The target is RaiA, a ribosome-associated translation inhibitor from Bacteroidota, and the sequence shown may be one domain of it. The binder is a nanobody, and both chains are numbered sequentially, without an antibody numbering scheme.

Target: MVIDFQSTNFKADRKLLDFISSKLAKLDHFHDRIVNATVYMKVDHVPDKNNKTLEIKINVADTQLFVTEHDRTFEAATDNALMALKNQLVKYKNRQVSS

Starting binder: EVQLVESGGGLVQAGGSLGLSCSASGLIVSNHATGWYRQAPGKQREFVARIYRNGGISYADTVKGRFTISRDNAKNTVYLQMNSLKPEDTAVYYCSSEVRIDEYYWGQGTLVTVSS

The two are predicted to dock like this:
């Protein structure tokens, strides 16, 4: 799976990018129709500890699936996002219409 | 189409309470970070409160302890209970939902006036 990383207002370190890549690779093993992924990361300017925003967009055959998470760390947001994407992929597969 | 409709605004005395509602259509509030912002005349729009997909909640420091955000997933509605209101809470209150990173839907706003 090809992964494109985009960050706003900060530089994501290599350890973070490797963490996210490793997690997405596990998703790819469960769902063989994933074409690519884009990971957006932003540090929000809000007065609270949940100021990390992460969005994962995946292209699956003829559709896009995405989830946006907010958490104290990008790592926690990644774990929550992948759980939500797994659920979406299950629903997508179950709703596939025969041509 | 997505619509966010606020209700519950009005005039209230300082120290009083007021409850706001945000009913959503065209999106599911439990799938997004949904919450409240406010804008006083001549000021920039400011964050008030937000409830996240996972049920986590954030408040601005200026409202912490006085305001409570909640969500009713069955009614697709987000609430803001405002207690111990102060004249500086006077503003138009907007419901907002972040459906994608940096992409927000906004309601039309409901005016809250807190008199001395």
């Amino acid at each position: 799976m090809v992964i494109d990383f985009q960050s706003t207002n900060f530089k994501a370190d290599r350890k973070l990018l490797d963490f996210i890549s490793s997690k997405l690779a596990k998703l790819d093993h469960f769902h063989d129709r994933i074409v690519n992924a884009t990971v957006y990361m932003k540090v929000d300017h809000v007065p609270d500890k949940n100021n990390k925003t992460l969005e994962i967009k995946i292209n699956v055959a003829d559709t896009q699936l995405f989830v946006t998470e907010h958490d104290r760390t990008f790592e926690a947001a990644t774990d929550n996002a992948l759980m939500a994407l797994k659920n979406q992929l299950v629903k997508y597969k179950n709703r596939q219409v025969s041509s | 189409e997505v619509q966010l409709v606020e209700s519950g605004g009005g005039l209230v005395q300082a120290g009083g309470s007021l409850g706001l509602s945000c009913s959503a259509s065209g999106l599911i509030v439990s799938n997004h970070a949904t919450g409240w912002y406010r804008q006083a005349p001549g000021k920039q729009r400011e964050f008030v409160a937000r409830i996240y997909r996972n049920g986590g909640i954030s408040y601005a420091d200026t409202v912490k302890g006085r305001f409570t955000i909640s969500r009713d997933n069955a009614k697709n509605t987000v609430y803001l209970q405002m207690n111990s209101l102060k004249p500086e809470d006077t503003a138009v209150y907007y419901c907002s939902s972040e459906v994608r990173i940096d992409e927000y839907y906004w309601g039309q706003g409901t005016l809250v006036t807190v008199s001395s």

The site spans target strands around Y40–K42, T53–E55 and F66–D71, together with a loop running through D44–N51. The starting nanobody meets it mainly with its CDR2 and CDR3 loops. All structures and binding effects here are computed, not measured, and may be mistaken. Each mutant is made from the best design so far, the incumbent, and compared with it.

In the starting binder, E98 hydrogen-bonds to target H70, while I57 and Y104 only graze target N50 and K42. Would you keep the I57T+E98L+Y104E mutant or drop it?

Result: Drop it; predicted binding suffers greatly. No reliable pose emerges, so the new contacts are unknown. A leucine side chain cannot hydrogen-bond to H70, a plausible cost, but any of the mutations could contribute.

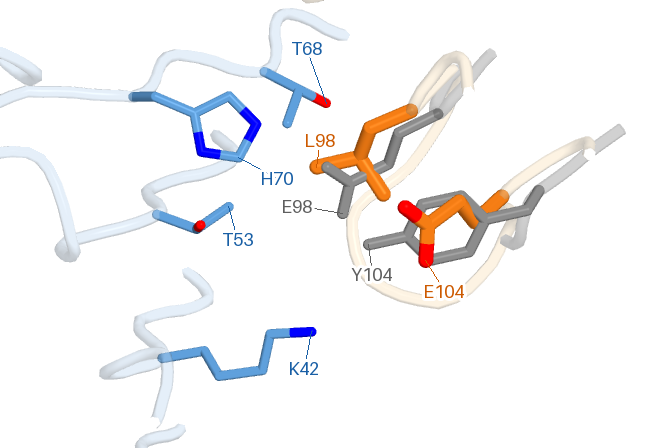
E98L and Y104E near target K42, T53 and H70, with old side chains in gray, new ones in orange and target residues in blue. The close-ups each come from a single predicted structure, whose polar contacts are dashed; a bond that most other predictions lack is treated as absent in the text.

Binder A33 lightly touches target H70. Binder I101 rests against target Y40, K42, T53 and E55, and its backbone hydrogen-bonds to E55. Does A33I+I101V weaken or strengthen the modelled association?

Result: Weakens it sharply, leaving the pose uncertain. Isoleucine may crowd position 33, or the shorter valine may fill too little space at 101.

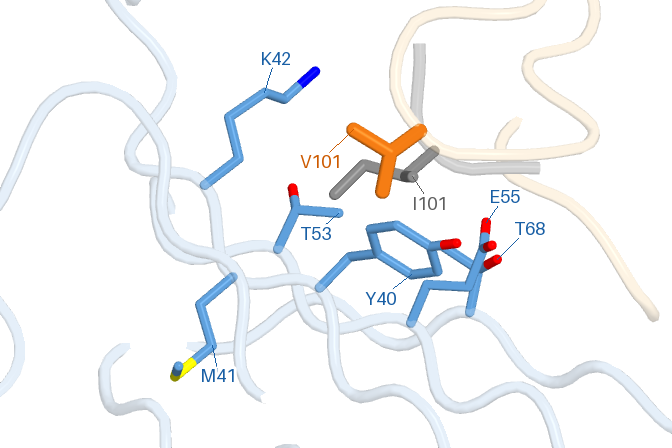
I101V beside target Y40, K42, T53 and E55.

Binder S58 lies against target D48 and hydrogen-bonds to it. What's the verdict on S58Y+I101S+Y104W, which also replaces the well-packed I101 and the peripheral Y104?

Result: Unfavorable: much weaker predicted binding, with no trustworthy pose. Serine offers little of isoleucine's nonpolar surface, and tyrosine would carry the hydroxyl at 58 much farther out. Either could matter, as could the tryptophan.

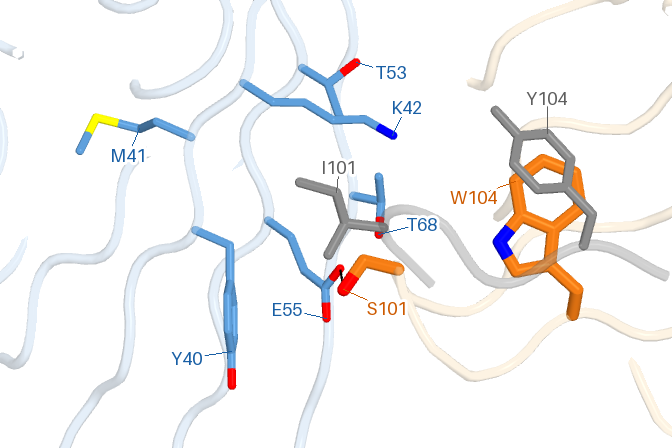
I101S and Y104W with target Y40, K42, T53 and E55.

Binder R100 forms a salt bridge with target E55 and leans on F66, though it sits near the target's positive K57. Binder D102 pairs with target K42, which Y104 brushes. Quick check on R100Q+D102R+Y104F: gain, loss, or wash?

Result: A large predicted loss, and the binder cannot be placed with confidence. The mutant gives up the charges behind both salt bridges and would bring arginine near a lysine, so electrostatics is a reasonable suspect.

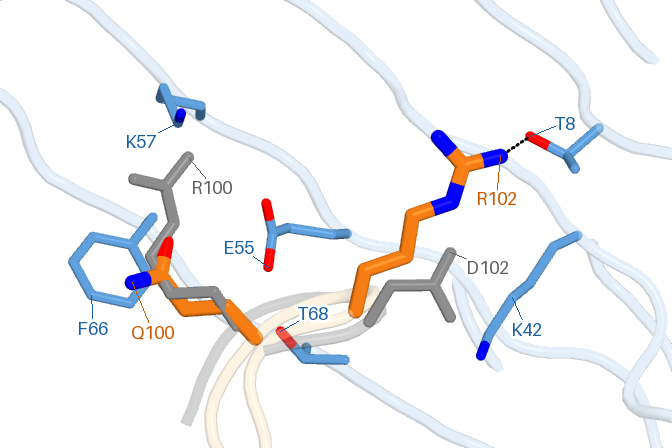
R100Q and D102R with target K42, E55, K57 and F66.

Say we engineer E98A+I101L+D102S into the binder, altering its hydrogen bond to target H70, its packing around Y40 and its salt bridge to K42. Gain, loss, or no real change?

Result: A heavy loss in computed binding, with the pose unresolved. Leucine is as greasy as isoleucine but branches differently, and both acids are gone. We cannot tell whether shape or polar contacts matter more here.

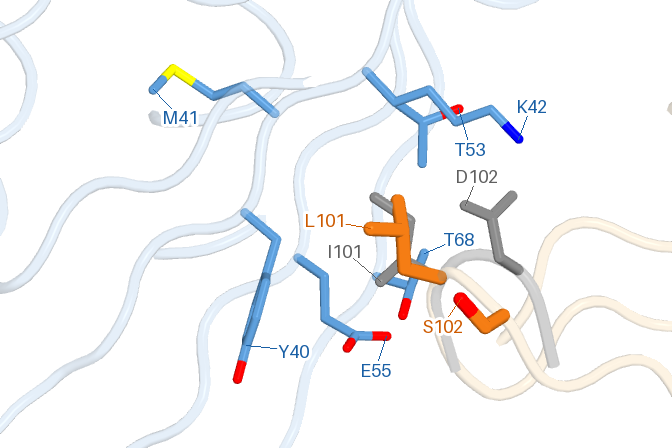
I101L and D102S near target Y40, K42, T53 and E55.

The ring of binder Y52 rests on target N50 and H70, whereas Y104 has only its glancing contact with K42. Would you keep or drop Y52K+Y104L?

Result: Drop it; predicted binding suffers, and no dependable pose is found. A charged lysine may be a poor substitute for the packing surface at 52, although Y104L could share the blame.

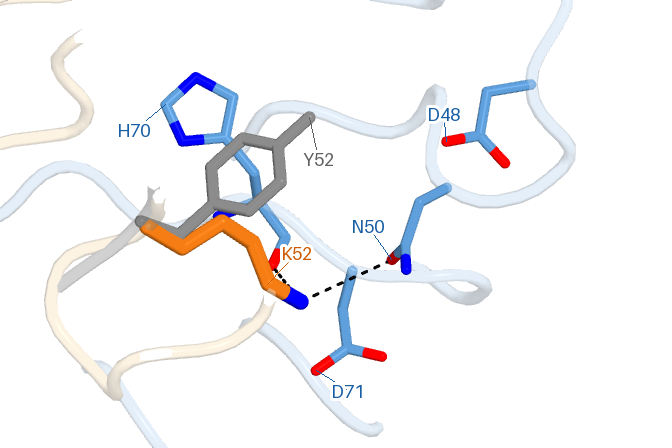
Y52K among target D48, N50, H70 and D71.

Binder A33 just reaches target H70 with its methyl group. Does A33H alone weaken or strengthen the predicted association?

Result: Weakens it greatly. There is no convincing pose to inspect, but this time a single mutation is responsible. Since the mutant containing A33I also fares badly, the likely lesson is that there is little room beside H70.

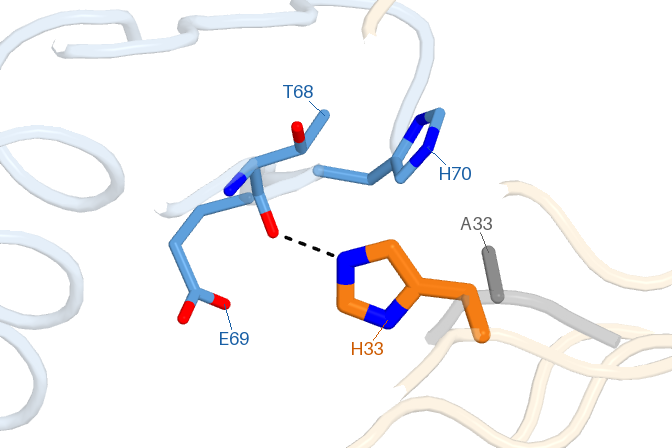
A33H next to target T68, E69 and H70.

What's the binding verdict on E98D+Y104T, which shortens the binder's hydrogen-bond partner for target H70 and removes the ring that skims K42?

Result: Unfavorable: weaker predicted binding and an uncertain pose. Aspartate keeps the charge but may fall short of H70. Neither position is ever changed alone, so the small contact at 104 cannot be assumed dispensable.

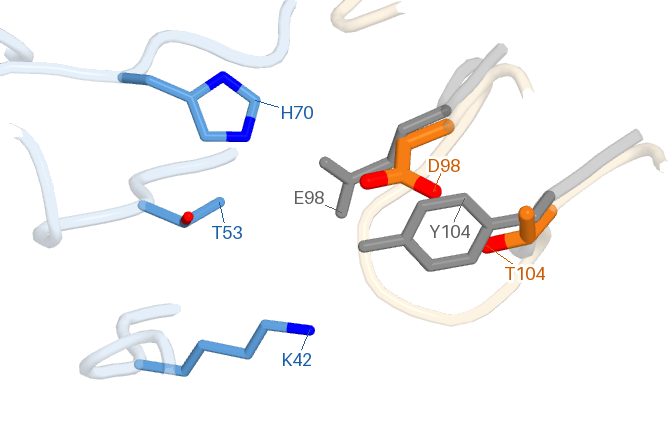
E98D and Y104T near target K42, T53 and H70.

Binder I101 lies across the target strands bearing Y40 and E55, and its neighbor D102 pairs with target K42. Is I101N+D102P a gain, a loss, or a wash?

Result: A large modelled loss, without a reliable pose. Asparagine puts a polar group where a nonpolar one packed, while proline removes a charge and restricts the backbone. Either might unsettle CDR3.

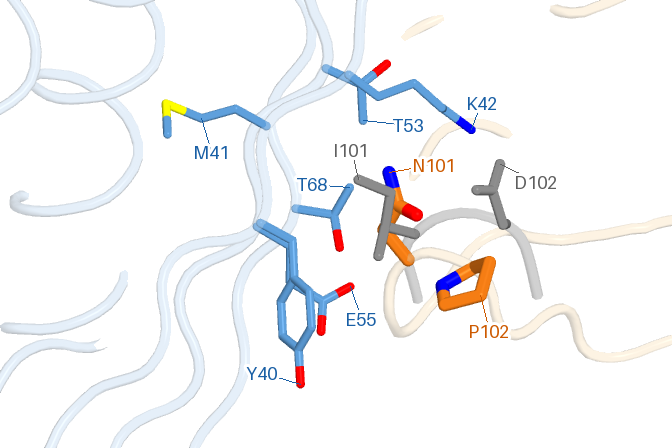
I101N and D102P with target Y40, K42, T53 and E55.

Say we make only I101D, at the binder position that touches target Y40, K42, T53 and E55. Gain, loss, or no real change?

Result: A steep loss in expected binding, again with no credible pose. Despite the nearby K42, an acid seems unsuited here, probably because it gives up nonpolar packing and brings negative charge close to E55.

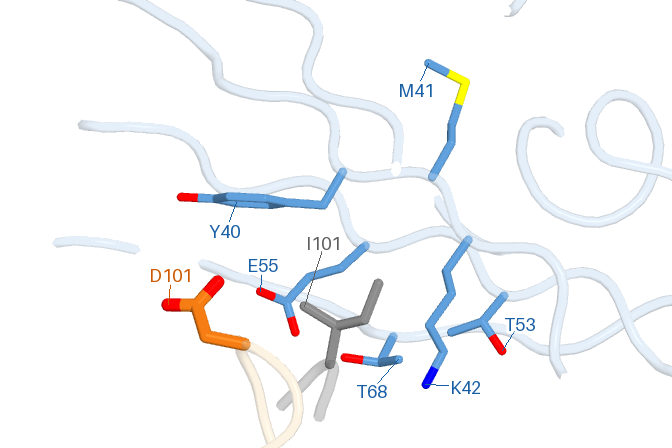
I101D, laid onto the earlier design's pose, with target Y40, K42, T53 and E55.

In the binder's CDR2, Y52 rests on target N50 and H70, and I57 grazes N50. Binder R53 lies against target V67 and E69, making a salt bridge to the latter. Would you keep or drop Y52I+R53K+I57M?

Result: Keep it; predicted binding improves, and this mutant becomes the incumbent. I52 still packs against target N50 and H70, K53 keeps the E69 salt bridge but leaves V67, and M57 brushes D48. Elsewhere, binder R50 gains a salt bridge to target D44, and both it and binder F47 now contact target V46. The reshaped CDR2 may let the binder settle closer to that loop, though no single mutation can take the credit.

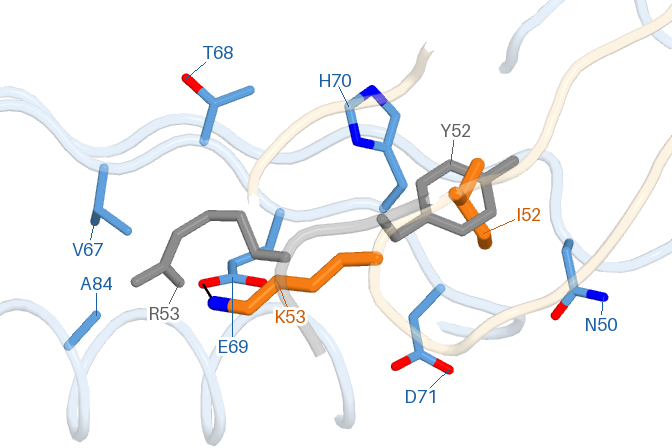
Y52I and R53K with target N50, V67, E69 and H70.

In this incumbent, binder I52 contacts target N50 and H70, and binder R100 packs against target F66. Does I52V+R100A weaken or strengthen the modelled association?

Result: Weakens it by a wide margin. V52 retains H70 but loses N50, and A100 only skims target E55, F66 and T68. Both side chains are shorter, so lost packing is the likely cause.

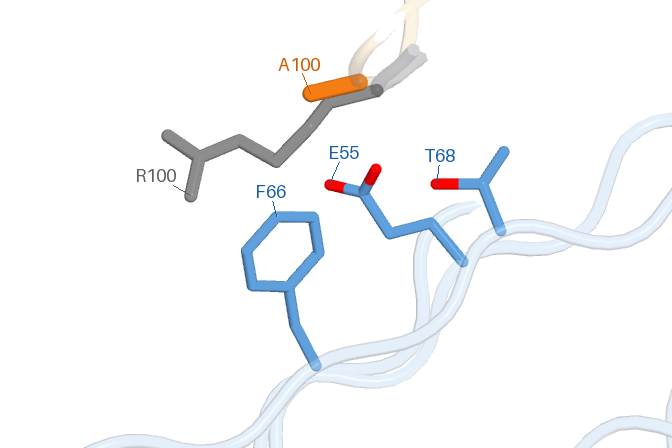
R100A near target E55, F66 and T68.

Binder M57 brushes target D48, R100 leans on F66, and I101 still sits between Y40 and E55. What's the verdict on M57E+R100M+I101Q?

Result: Unfavorable: far weaker predicted binding, with no well-defined pose. Glutamate might repel D48, methionine removes the positive charge at 100, and glutamine makes 101 polar. Their effects cannot be separated.

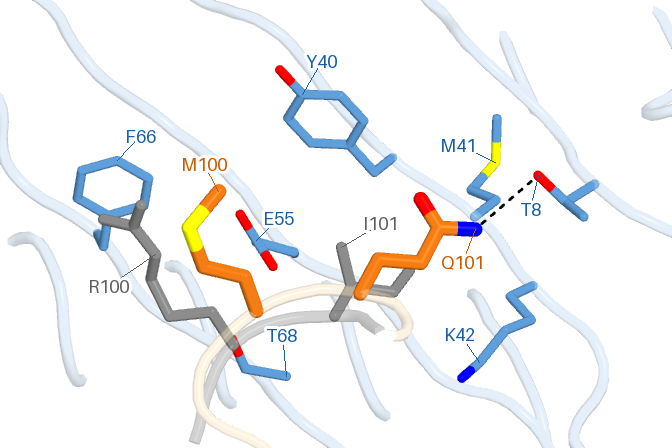
I101Q and R100M with target Y40, K42, E55 and F66.

Binder Y59 makes only faint contact with target P47. Quick check on Y59K: gain, loss, or wash?

Result: A predicted wash, so the incumbent stays and keeps its tyrosine. K59 touches P47 just as lightly, and binder E98 picks up packing against target H70. Position 59 probably lies too far toward the edge for this swap to matter.

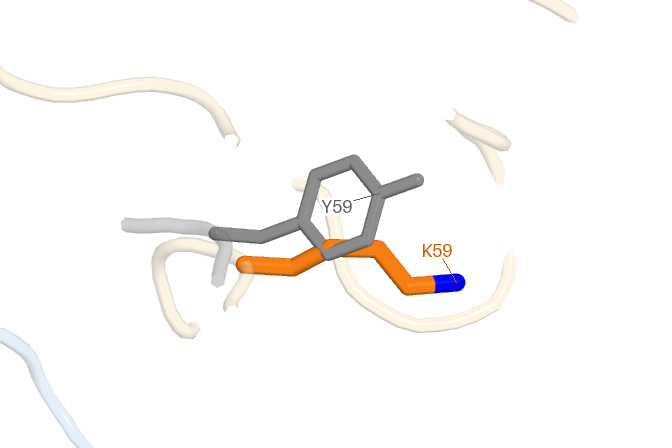
Y59K, with no target residue close enough to be drawn.

Say we engineer I101M into the binder, where isoleucine packs against target Y40, K42, T53 and E55 and makes its backbone hydrogen bond. Gain, loss, or no real change?

Result: A predicted gain, and M101 joins the incumbent. It keeps all those contacts and also reaches target M41 and L54, while a close approach between the like charges of binder E98 and target D44 disappears. A long, flexible, nonpolar chain seems to fit these strands better. That would agree with the poor showing of mutants carrying shorter, differently branched or polar residues here, though most had other mutations too.

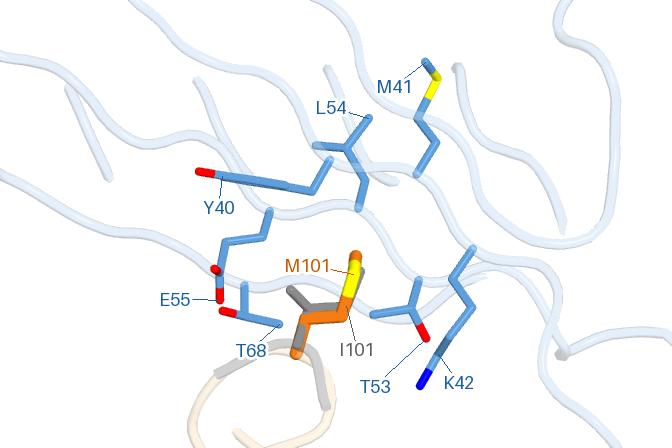
I101M against target Y40, M41, K42, T53, L54 and E55.

Binder T34 has no lasting contact with the target, while binder D102 lies against target K42 and forms a salt bridge with it. Would you keep or drop T34I+D102N?

Result: Keep it; computed binding improves, making this the incumbent. N102 hydrogen-bonds to K42, I34 stays out of contact, and binder E98 is again close to target D44. The contacts do not explain the gain. Isoleucine might steady the nanobody itself, but neither mutation is tested alone.

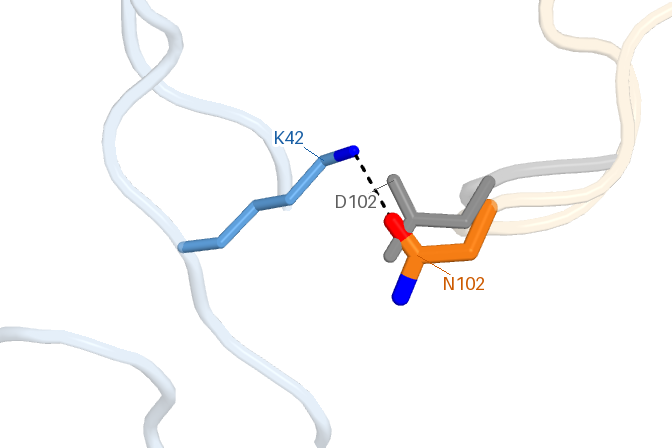
D102N beside target K42.

The best design overall carries T34I+Y52I+R53K+I57M+I101M+D102N. It is predicted to bind far better than the starting nanobody, and its interface is modelled with confidence.

Final binder: EVQLVESGGGLVQAGGSLGLSCSASGLIVSNHAIGWYRQAPGKQREFVARIIKNGGMSYADTVKGRFTISRDNAKNTVYLQMNSLKPEDTAVYYCSSEVRMNEYYWGQGTLVTVSS

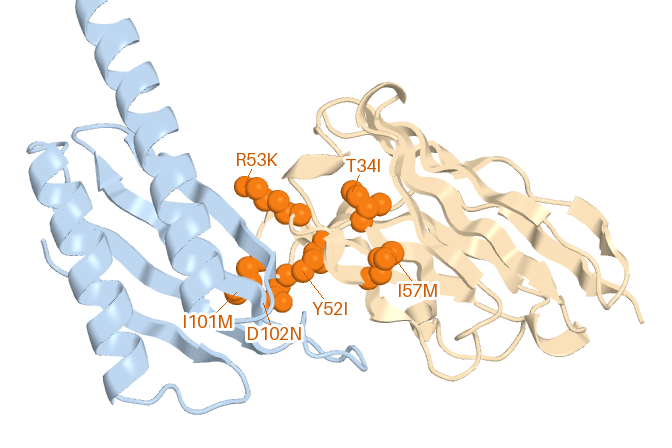
The whole final complex, with the target in pale blue, the binder in pale orange and side chains that differ from the start as orange spheres.

What does this target want from a binder? The clearest preference in the predictions is at binder position 101: a long nonpolar side chain, methionine being the best tried, lying across target Y40–K42 and T53–E55. Backbone hydrogen bonds from M101 to target E55 and from binder V99 to target T68 help hold the loop. Around it, the favored design has R100 against target E55 and F66, E98 engaging target H70 and K42, and N102 hydrogen-bonding to K42, so a charge at 102 appears optional.

Near target H70, the predictions favor a small residue at binder 33 and a packing side chain such as isoleucine at 52. The target's acids find positive or polar partners: binder R50 for D44, K53 for E69, N54 for D71 and S58 for D48. Binder F47 covers target V46 and P47, while position 59 tolerates lysine.

The predictions argue most directly against histidine at 33 and aspartate at 101. With less certainty, because the mutations came in groups, they also discourage other bulk at 33, small or polar residues at 101, trimming 52 or 100, replacing E98 or Y104, and placing a positive charge at 102 opposite target K42.